# An antibody Fv against a HigA antidote protein

The binder covered a surface of short helices and connecting loops, where a patch of hydrophobic side chains lay beside several acidic ones. This surface belonged to a HigA-family addiction module antidote protein from Pseudomonadota, and the binder was an antibody Fv made of heavy-chain and light-chain variable domains.

Target sequence: MSGSRTTTEDDGLLDNVHPGAILREDFLIGSDVPLEEVATGAGIARERLEALLACSAPVDANTDLRLARYFGISEGFFLGLQIDFDLEEERRAHGDELARIARRAA

Starting design: VH: QVQLQESGPGLVKPSQTLSLTCSFSGFSISTLGVRAGWIRQPSGKGLEWLAYINDDDFKYYNPSLKSRLTISKDTSKNQVSLKITSVTAADTAVYFCARDYDFVTDYWGQGTLVTVSS VL: DIQMTQSTSSLSASVGDRVTITCRASQRGVRFLAWYQQKPGKAVKLLIYYVSYLQSGVPSRFSGSGSGTDYTLTISSLQQEDFATYFCQQSSFNTSTFGQGTKLEIK

A model of the two together, with the target as the first chain:
């Protein structure tokens, strides 16, 4: 699941959307469930979960599968968000270099 | 290939219980990431989400209606049912069954009209 | 709970026009936002999901965008078949809500 690049009308780039922000804002916000209960329920180390929610660690396949079971979402949902994040980070960091790559001739 | 078919009573008297059933084909309602449920639309009005049930039988209800709603599923028949108790004229609407997949309502039934009238 | 507001109840436009329909959310950062088309006698059709992703089989003249609290559906060149009512929807883990709908009438 990939999406459009996000920009503002004033040519400033919006912050790239990390999977941890989705987890925090779309799954956990407004919930009274303690973070330790989420960590135990999903089988994810507390420090790992905190790093994800702080947007300082990537989602890997193991974490994706655990979150899928815990929240009742499809396998690959959070990995897809991670892929989108990583691609956008690369476009921002290396866009000019990427644009110079010529299409392979048929 | 995905099909959703509502079945309902057509007419229900005030104070009675409205019962609806949706039959699903082309996918299993026990699929991880799938929630099946109900949305209604009173004549000339907007859409109102009622309830979802997920693959693990966890139930989600519209908070404003929760006290009157019961959603359930029969996995062997691939069916989801909704009951609404103590109905009034305000419950007259077209009732749609729907599939939610990863927070996207991607398939809707054609809808069945239920009229609450004396 | 997040409320979705479609303040414009109806719009008139001509074939070929660029049309924009807006939803406003009561909270910032809604990402599970979808747009639907409803025509009398037909099944409700998903157009856009996750704010900006085009559903398979939907013409490319439809697009979605948004940030903060404001979300838009755009039809870049209105066609005769686009006369319909359009709804936005937000979903969260626990609830789902719809905007009031915007009826698009072709002049």
């Amino acid at each position: 699941m990939s999406g459009s690049r996000t920009t503002t009308e004033d040519d400033g780039l919006l912050d790239n959307v990390h999977p941890g922000a989705i987890l925090r804002e779309d799954f956990l916000i407004g919930s009274d469930v303690p973070l330790e209960e989420v960590a135990t329920g999903a089988g994810i180390a507390r420090e790992r979960l905190e790093a994800l929610l702080a947007c300082s660690a990537p989602v890997d396949a193991n974490t994706d599968l655990r979150l899928a079971r815990y929240f009742g979402i499809s396998e690959g949902f959070f990995l897809g968000l991670q892929i989108d994040f990583d691609l956008e980070e690369e476009r921002r960091a290396h866009g000019d270099e990427l644009a110079r790559i010529a299409r392979r001739a048929a | 290939q995905v099909q959703l078919q509502e079945s309902g009573p057509g007419l229900v008297k005030p104070s009675q219980t409205l019962s609806l059933t949706c039959s699903f084909s082309g996918f299993s309602i026990s699929t991880l990431g799938v929630r099946a449920g109900w949305i209604r639309q009173p004549s000339g009005k907007g859409l109102e989400w009622l309830a979802y049930i997920n693959d693990d039988d966890f139930k989600y209800y519209n908070p404003s209606l929760k006290s009157r709603l019961t959603i359930s599923k029969d996995t062997s028949k691939n069916q989801v049912s909704l009951k609404i108790t103590s109905v009034t004229a305000a419950d007259t609407a077209v009732y749609f069954c729907a599939r939610d997949y990863d927070f996207v309502t991607d398939y809707w039934g054609q809808g069945t009209l239920v009229t609450v009238s004396s | 709970d997040i409320q979705m507001t479609q303040s414009t109840s109806s719009l008139s436009a001509s074939v070929g026009d660029r049309v924009t329909i807006t939803c406003r959310a009561s909270q910032r950062g809604v990402r599970f936002l979808a747009w639907y088309q409803q025509k009398p006698g037909k099944a409700v059709k998903l157009l856009i999901y996750y704010v900006s992703y085009l559903q398979s089989g939907v013409p490319s003249r439809f697009s979605g965008s948004g940030s903060g609290t404001d979300y838009t559906l755009t039809i870049s060149s209105l066609q005769q078949e686009d006369f319909a009512t359009y709804f936005c929807q937000q979903s969260s883990f626990n609830t789902s809500t719809f905007g009031q709908g915007t009826k698009l009438e072709i002049k």

All structures here were predicted, and every verdict on binding was computed from them rather than measured. Residues are numbered sequentially along each chain, not by an antibody convention. Each mutant carried one substitution and was compared with the running best, which at first was the starting design.

## Light-chain CDR1 at the aromatic patch

With light-chain phenylalanine 32 changed to valine, predicted binding fell far below that of the running best. The phenylalanine had rested against target Asp26, Phe27 and Phe77, whereas the mutant could not be placed reliably on the target. Valine is hydrophobic but short, and it probably could not fill the space that the ring had occupied. Phenylalanine stayed.

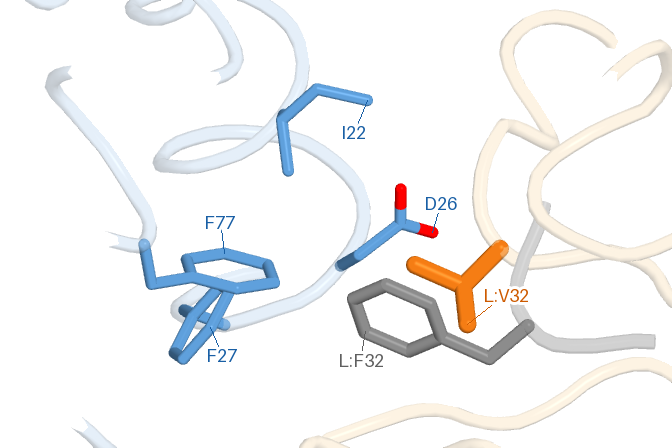
Light-chain phenylalanine 32 to valine, with the old side chain in gray, the new one in orange and target Ile22, Asp26, Phe27 and Phe77 in blue. Dashes in these pictures mark polar contacts in a single prediction; the description keeps to bonds found in a majority of the models.

## Heavy-chain CDR1 and CDR2 along the target's Gly72 loop

Changing heavy-chain aspartate 55 to glutamate was predicted to harm binding. This CDR2 aspartate had only grazed target Gly72, and the glutamate mutant gave no trustworthy model of the complex. Both side chains are acidic, so the added length may have mattered, although so faint a contact explained little. The substitution was dropped.

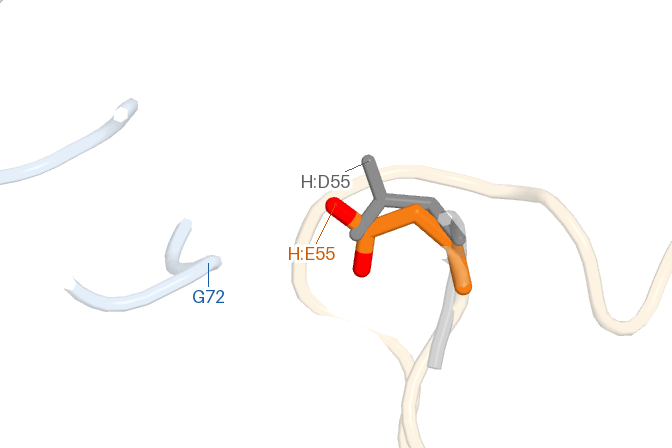
Heavy-chain aspartate 55 to glutamate, near target Gly72.

Modelled with the target, the heavy-chain glycine 33 to valine mutant appeared to be a weaker binder. The glycine, in CDR1, had lain lightly against target Gly72, Ile73 and Ser74. Valine packed against target Ile73, and heavy-chain Tyr101 gained a hydrogen bond to target Ser74, but heavy-chain Leu32 lost its contact with target Gly72. A side chain here may have disturbed the close fit between the loops, even while adding contacts. Glycine was kept.

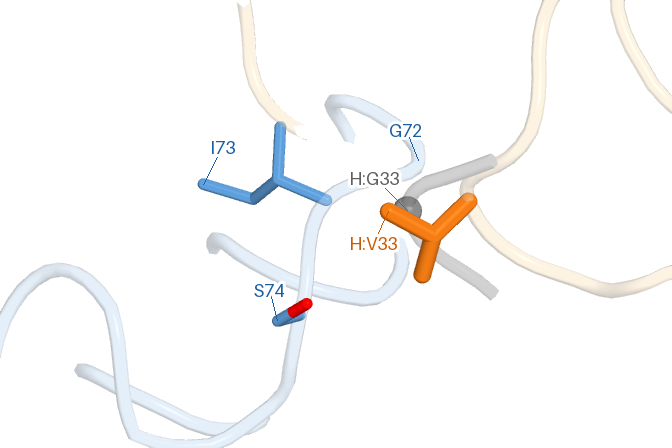
Heavy-chain glycine 33 to valine, beside target Gly72, Ile73 and Ser74.

The heavy-chain leucine 32 to arginine mutant underperformed the running best in predicted binding. Leucine had covered target Ala68 and Gly72 from CDR1. Arginine lay against target Ile73 and Ser74 instead, and brought its positive charge close to target Arg69. Repulsion between the arginines, together with the loss of the leucine's packing, was a plausible cause. Leucine remained.

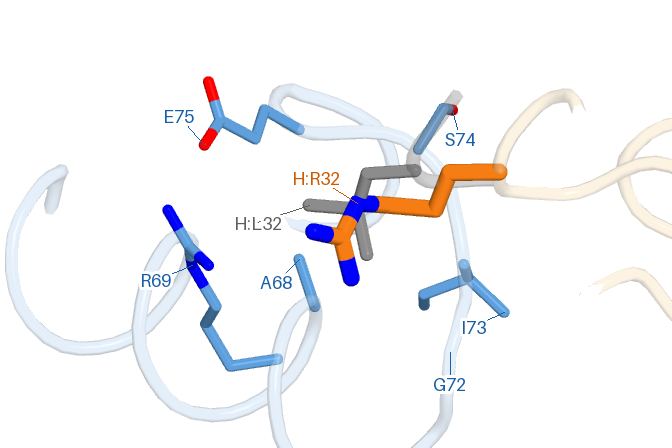
Heavy-chain leucine 32 to arginine, with target Ala68, Arg69, Gly72, Ile73, Ser74 and Glu75.

## Light-chain CDR3 beside target Phe71

For predicted binding, light-chain phenylalanine 93 to leucine was beneficial. The phenylalanine had contacted target Phe71. Leucine kept that contact and also reached target Phe27, while its backbone formed a hydrogen bond with the backbone of target Asp26. A smaller, branched hydrophobic side chain apparently fitted these rings better and let the main chains approach each other. This mutant became the running best.

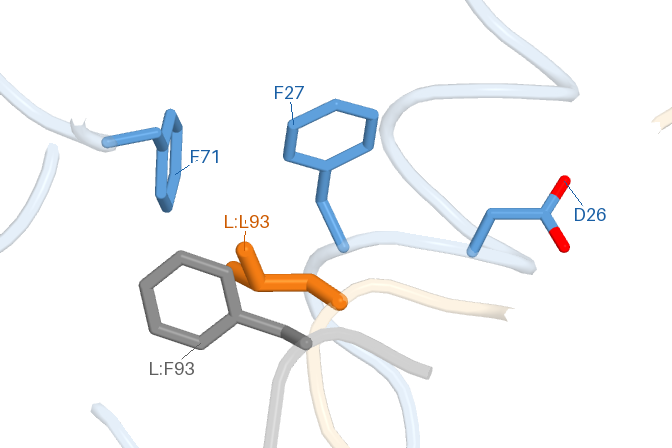
Light-chain phenylalanine 93 to leucine, with target Asp26, Phe27 and Phe71.

In the modelled complex, light-chain leucine 93 to aspartate seemed to give a far weaker binder. Aspartate held no stable contact, giving up both the packing against target Phe27 and Phe71 and the backbone bond to target Asp26. The binder shifted, and although heavy-chain Leu32 gained contact with target Ala68, heavy-chain Phe103 left target Phe77 and light-chain Phe32 left target Ile22. A carboxylate is costly to bury, and it probably suited neither the aromatic rings nor the acid nearby. Leucine was retained.

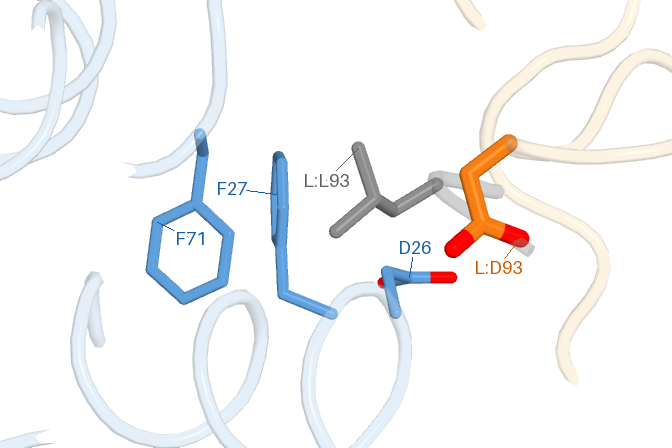
Light-chain leucine 93 to aspartate, with target Asp26, Phe27 and Phe71.

## Heavy-chain aspartates in CDR2 and CDR3

Heavy-chain aspartate 55 to glutamate, now made alongside light-chain Leu93, left predicted binding far behind the running best. Either residue merely brushed target Gly72, yet the binder moved on the target. The local contacts did not account for so large a loss. Since glutamate fared worse in both backgrounds, the shorter aspartate may have helped to shape CDR2, and it stayed.

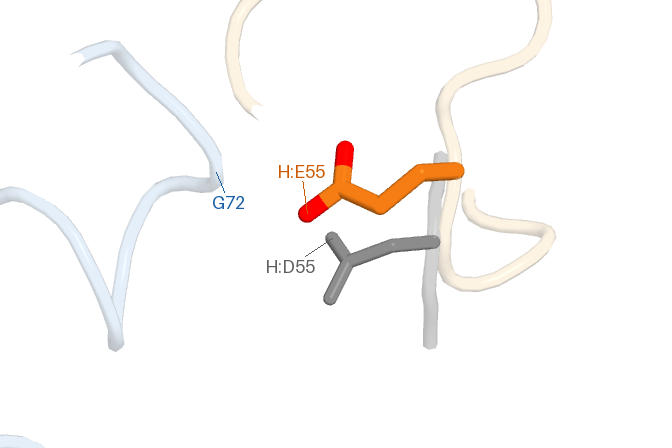
Heavy-chain aspartate 55 to glutamate, shown with target Gly72.

Heavy-chain aspartate 100 to asparagine was essentially inconsequential for computed binding. Neither residue made a lasting contact with the target from this CDR3 position, although heavy-chain Phe103 lost its packing against target Ile73 in the mutant. Asparagine keeps roughly the shape of aspartate without the charge, so that charge seemed to matter little. The running best was unchanged.

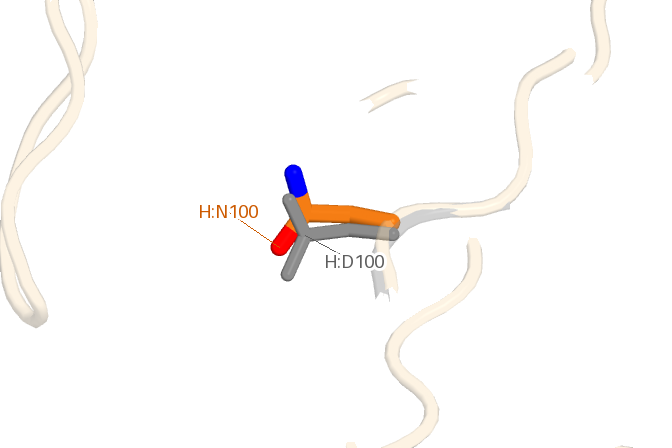
Heavy-chain aspartate 100 to asparagine, with no target residue near enough to be drawn.

## Light-chain CDR1 at target Glu25 and Asp26

The light-chain valine 30 to serine mutant looked like a stronger binder when modelled with the target. Valine had made no consistent contact, whereas serine formed a hydrogen bond to target Asp26. The binder settled into a different position, in which light-chain Arg28 packed against target Glu25 and hydrogen-bonded to its backbone, and heavy-chain Leu32 met target Ala68.

In exchange, heavy-chain Phe103 parted from target Phe77, light-chain Phe32 parted from target Ile22, and light-chain Leu93 lost its backbone bond to target Asp26. A small hydroxyl-bearing residue is a natural partner for a carboxylate, though the wider rearrangement may also have contributed to the gain. Serine was carried forward with light-chain Leu93.

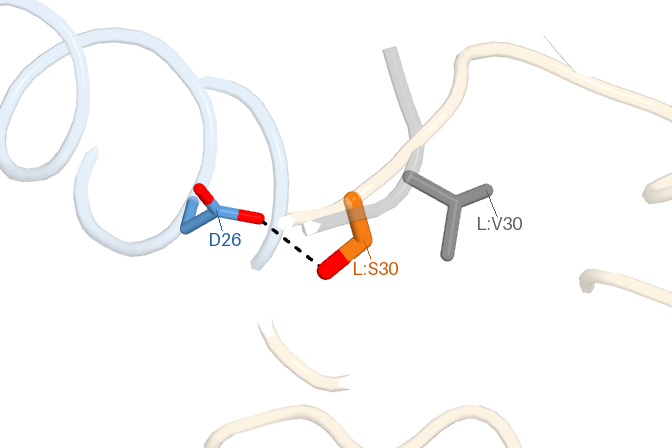
Light-chain valine 30 to serine near target Asp26, with the old binder laid onto the new pose.

## Heavy-chain CDR3 and CDR1 around target Ser74

Predicted binding of the heavy-chain tyrosine 101 to phenylalanine mutant paralleled that of the running best. Both rings lay against target Ser74, which suggested that the hydroxyl of this CDR3 tyrosine added little. Elsewhere, light-chain Arg28 lost its packing and salt bridge with target Glu25 at no evident cost. Tyrosine stayed in place.

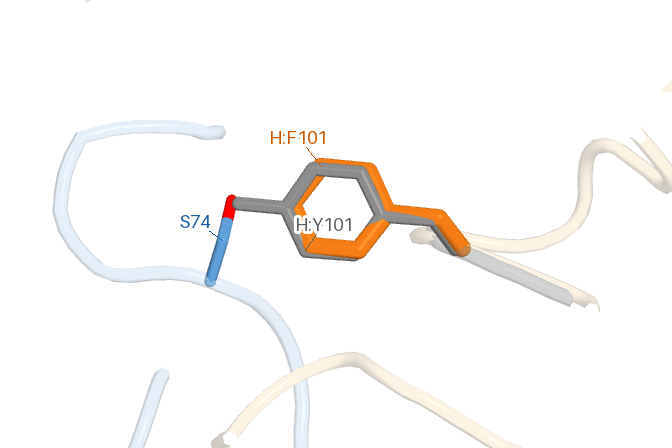
Heavy-chain tyrosine 101 to phenylalanine, beside target Ser74.

Heavy-chain glycine 33 to glutamate was very harmful to predicted binding. Where glycine had skimmed the target loop, glutamate pressed against target Ile73 and Ser74, and the binder shifted. Heavy-chain Tyr101 traded its packing on target Ser74 for a hydrogen bond, and light-chain Arg31 reached target Leu81 and formed a salt bridge with target Asp84. However, heavy-chain Leu32 came away from target Ala68, as did light-chain Leu93 from target Ser31.

Valine and glutamate differ greatly in chemistry, so their shared penalty pointed to a lack of room, or to a backbone shape that favored glycine. Glycine was again kept.

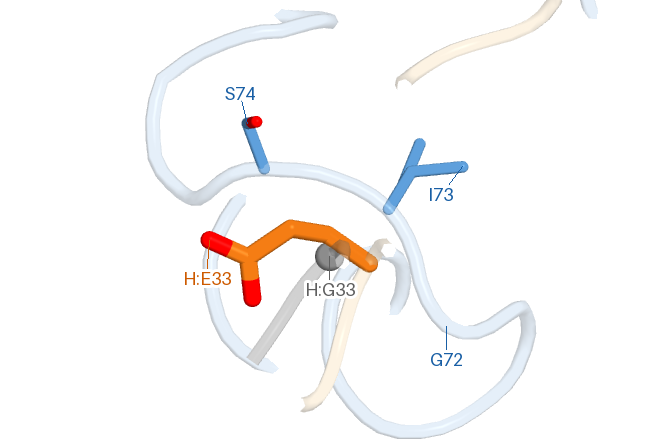
Heavy-chain glycine 33 to glutamate, beside target Gly72, Ile73 and Ser74.

## Light-chain CDR1 over target Ile22

Modelled in complex, the light-chain arginine 31 to phenylalanine mutant was seemingly a stronger binder. In the starting design the arginine had formed salt bridges with target Glu25 and Asp26, but in the running best it only packed against target Ile22. Phenylalanine contacted target Val17, Ile22 and Leu81, and its backbone hydrogen-bonded to target Asp26. Light-chain Tyr53 also gained packing against target Asp84, while light-chain Arg28 lost its packing against target Glu25.

With the arginine's charge no longer paired to the target, a nonpolar ring was probably the better match for this aliphatic cluster. The mutant became the running best.

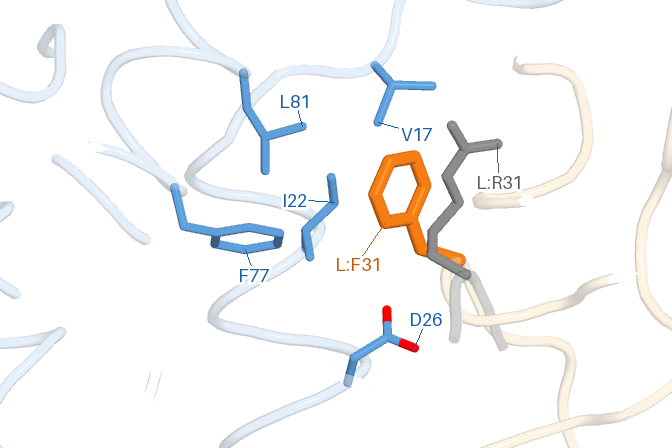
Light-chain arginine 31 to phenylalanine, with target Val17, Ile22, Asp26, Phe77 and Leu81.

## Heavy-chain CDR3 at target Ser74 and Phe77

The heavy-chain aspartate 102 to glycine mutant fell far short of the running best in computed binding. Aspartate had hydrogen-bonded to both the backbone and the side chain of target Ser74, and had packed against that serine and target Phe77. Glycine preserved none of this, and a new hydrogen bond from light-chain Tyr49 to the backbone of target Ser2 did not compensate. The aspartate likely anchored CDR3 to the target loop, and it was retained.

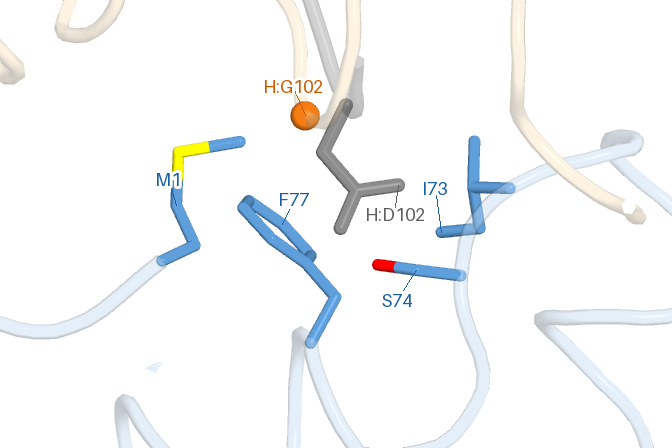
Heavy-chain aspartate 102 to glycine, with target Met1, Ile73, Ser74 and Phe77.

## Light-chain CDR2 and the target's amino terminus

Light-chain serine 52 to leucine made little difference to predicted binding. Serine had made only glancing contact with target Ser4, Arg5 and Thr6. Leucine formed hydrogen bonds with target Thr6, but through its backbone, so the larger side chain found no clear role. Terminal segments are often mobile, which may be why these bonds brought no benefit. Serine stayed.

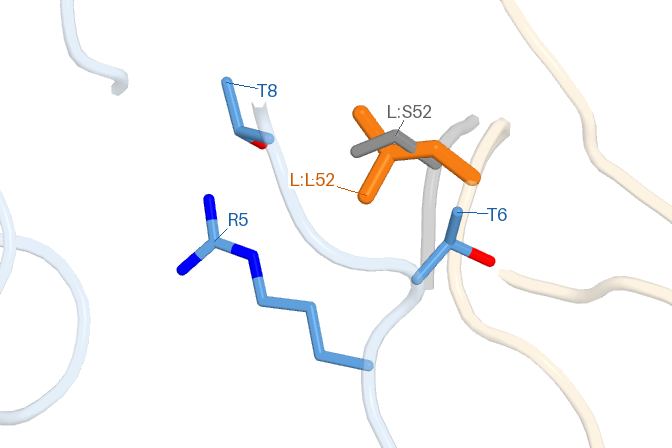
Light-chain serine 52 to leucine, near target Arg5, Thr6 and Thr8.

As modelled, the light-chain tyrosine 53 to lysine mutant seemed about as good a binder as the running best. Tyrosine had lain against target Arg5 and Asp84 and hydrogen-bonded to the latter. Lysine replaced these contacts with a salt bridge to the same aspartate, apparently an even trade. The substitution was not carried forward.

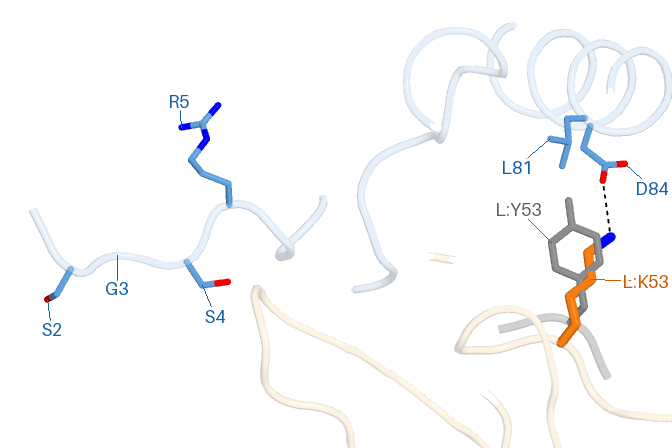
Light-chain tyrosine 53 to lysine, with target residues including Arg5, Leu81 and Asp84.

## The whole interface

The best design combined three light-chain substitutions: phenylalanine 93 to leucine, valine 30 to serine and arginine 31 to phenylalanine. It ranked far above the starting design in predicted binding, and its interface was modelled with confidence.

Final design: VH: QVQLQESGPGLVKPSQTLSLTCSFSGFSISTLGVRAGWIRQPSGKGLEWLAYINDDDFKYYNPSLKSRLTISKDTSKNQVSLKITSVTAADTAVYFCARDYDFVTDYWGQGTLVTVSS VL: DIQMTQSTSSLSASVGDRVTITCRASQRGSFFLAWYQQKPGKAVKLLIYYVSYLQSGVPSRFSGSGSGTDYTLTISSLQQEDFATYFCQQSSLNTSTFGQGTKLEIK

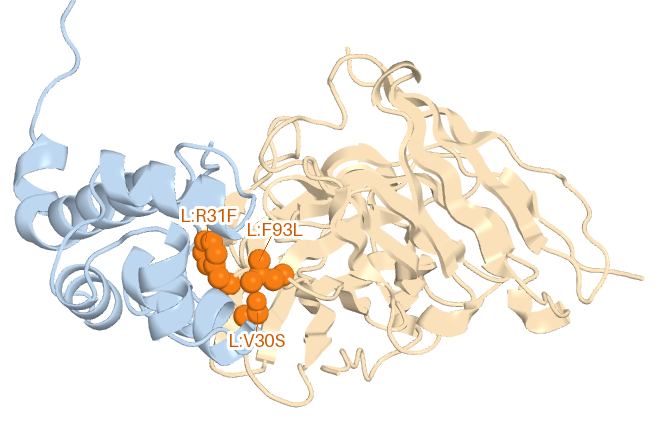
The final complex, with the target in pale blue, the binder in pale orange and the side chains that differ from the start as orange spheres.

On the light chain, the predictions favored hydrophobic side chains sized to their sites. Light-chain Phe31 covered target Val17, Ile22 and Leu81, light-chain Phe32 lay against target Phe27 and Phe77, and the smaller light-chain Leu93 fitted against target Phe27 and Phe71. Beside them, target Asp26 was better served by a small hydrogen-bond donor at light-chain position 30.

On the heavy chain, they favored Asp102 for hydrogen bonding to target Ser74, Leu32 for packing against target Ala68 and Gly72, glycine at position 33 and aspartate at position 55. Heavy-chain positions 100 and 101 and light-chain positions 52 and 53 each tolerated the one alternative tried.

The predictions argued against shrinking light-chain Phe32 or heavy-chain Asp102, adding bulk at heavy-chain Gly33 or lengthening heavy-chain Asp55. They also disfavored a positive charge near target Arg69 and a negative one against target Phe27 and Phe71.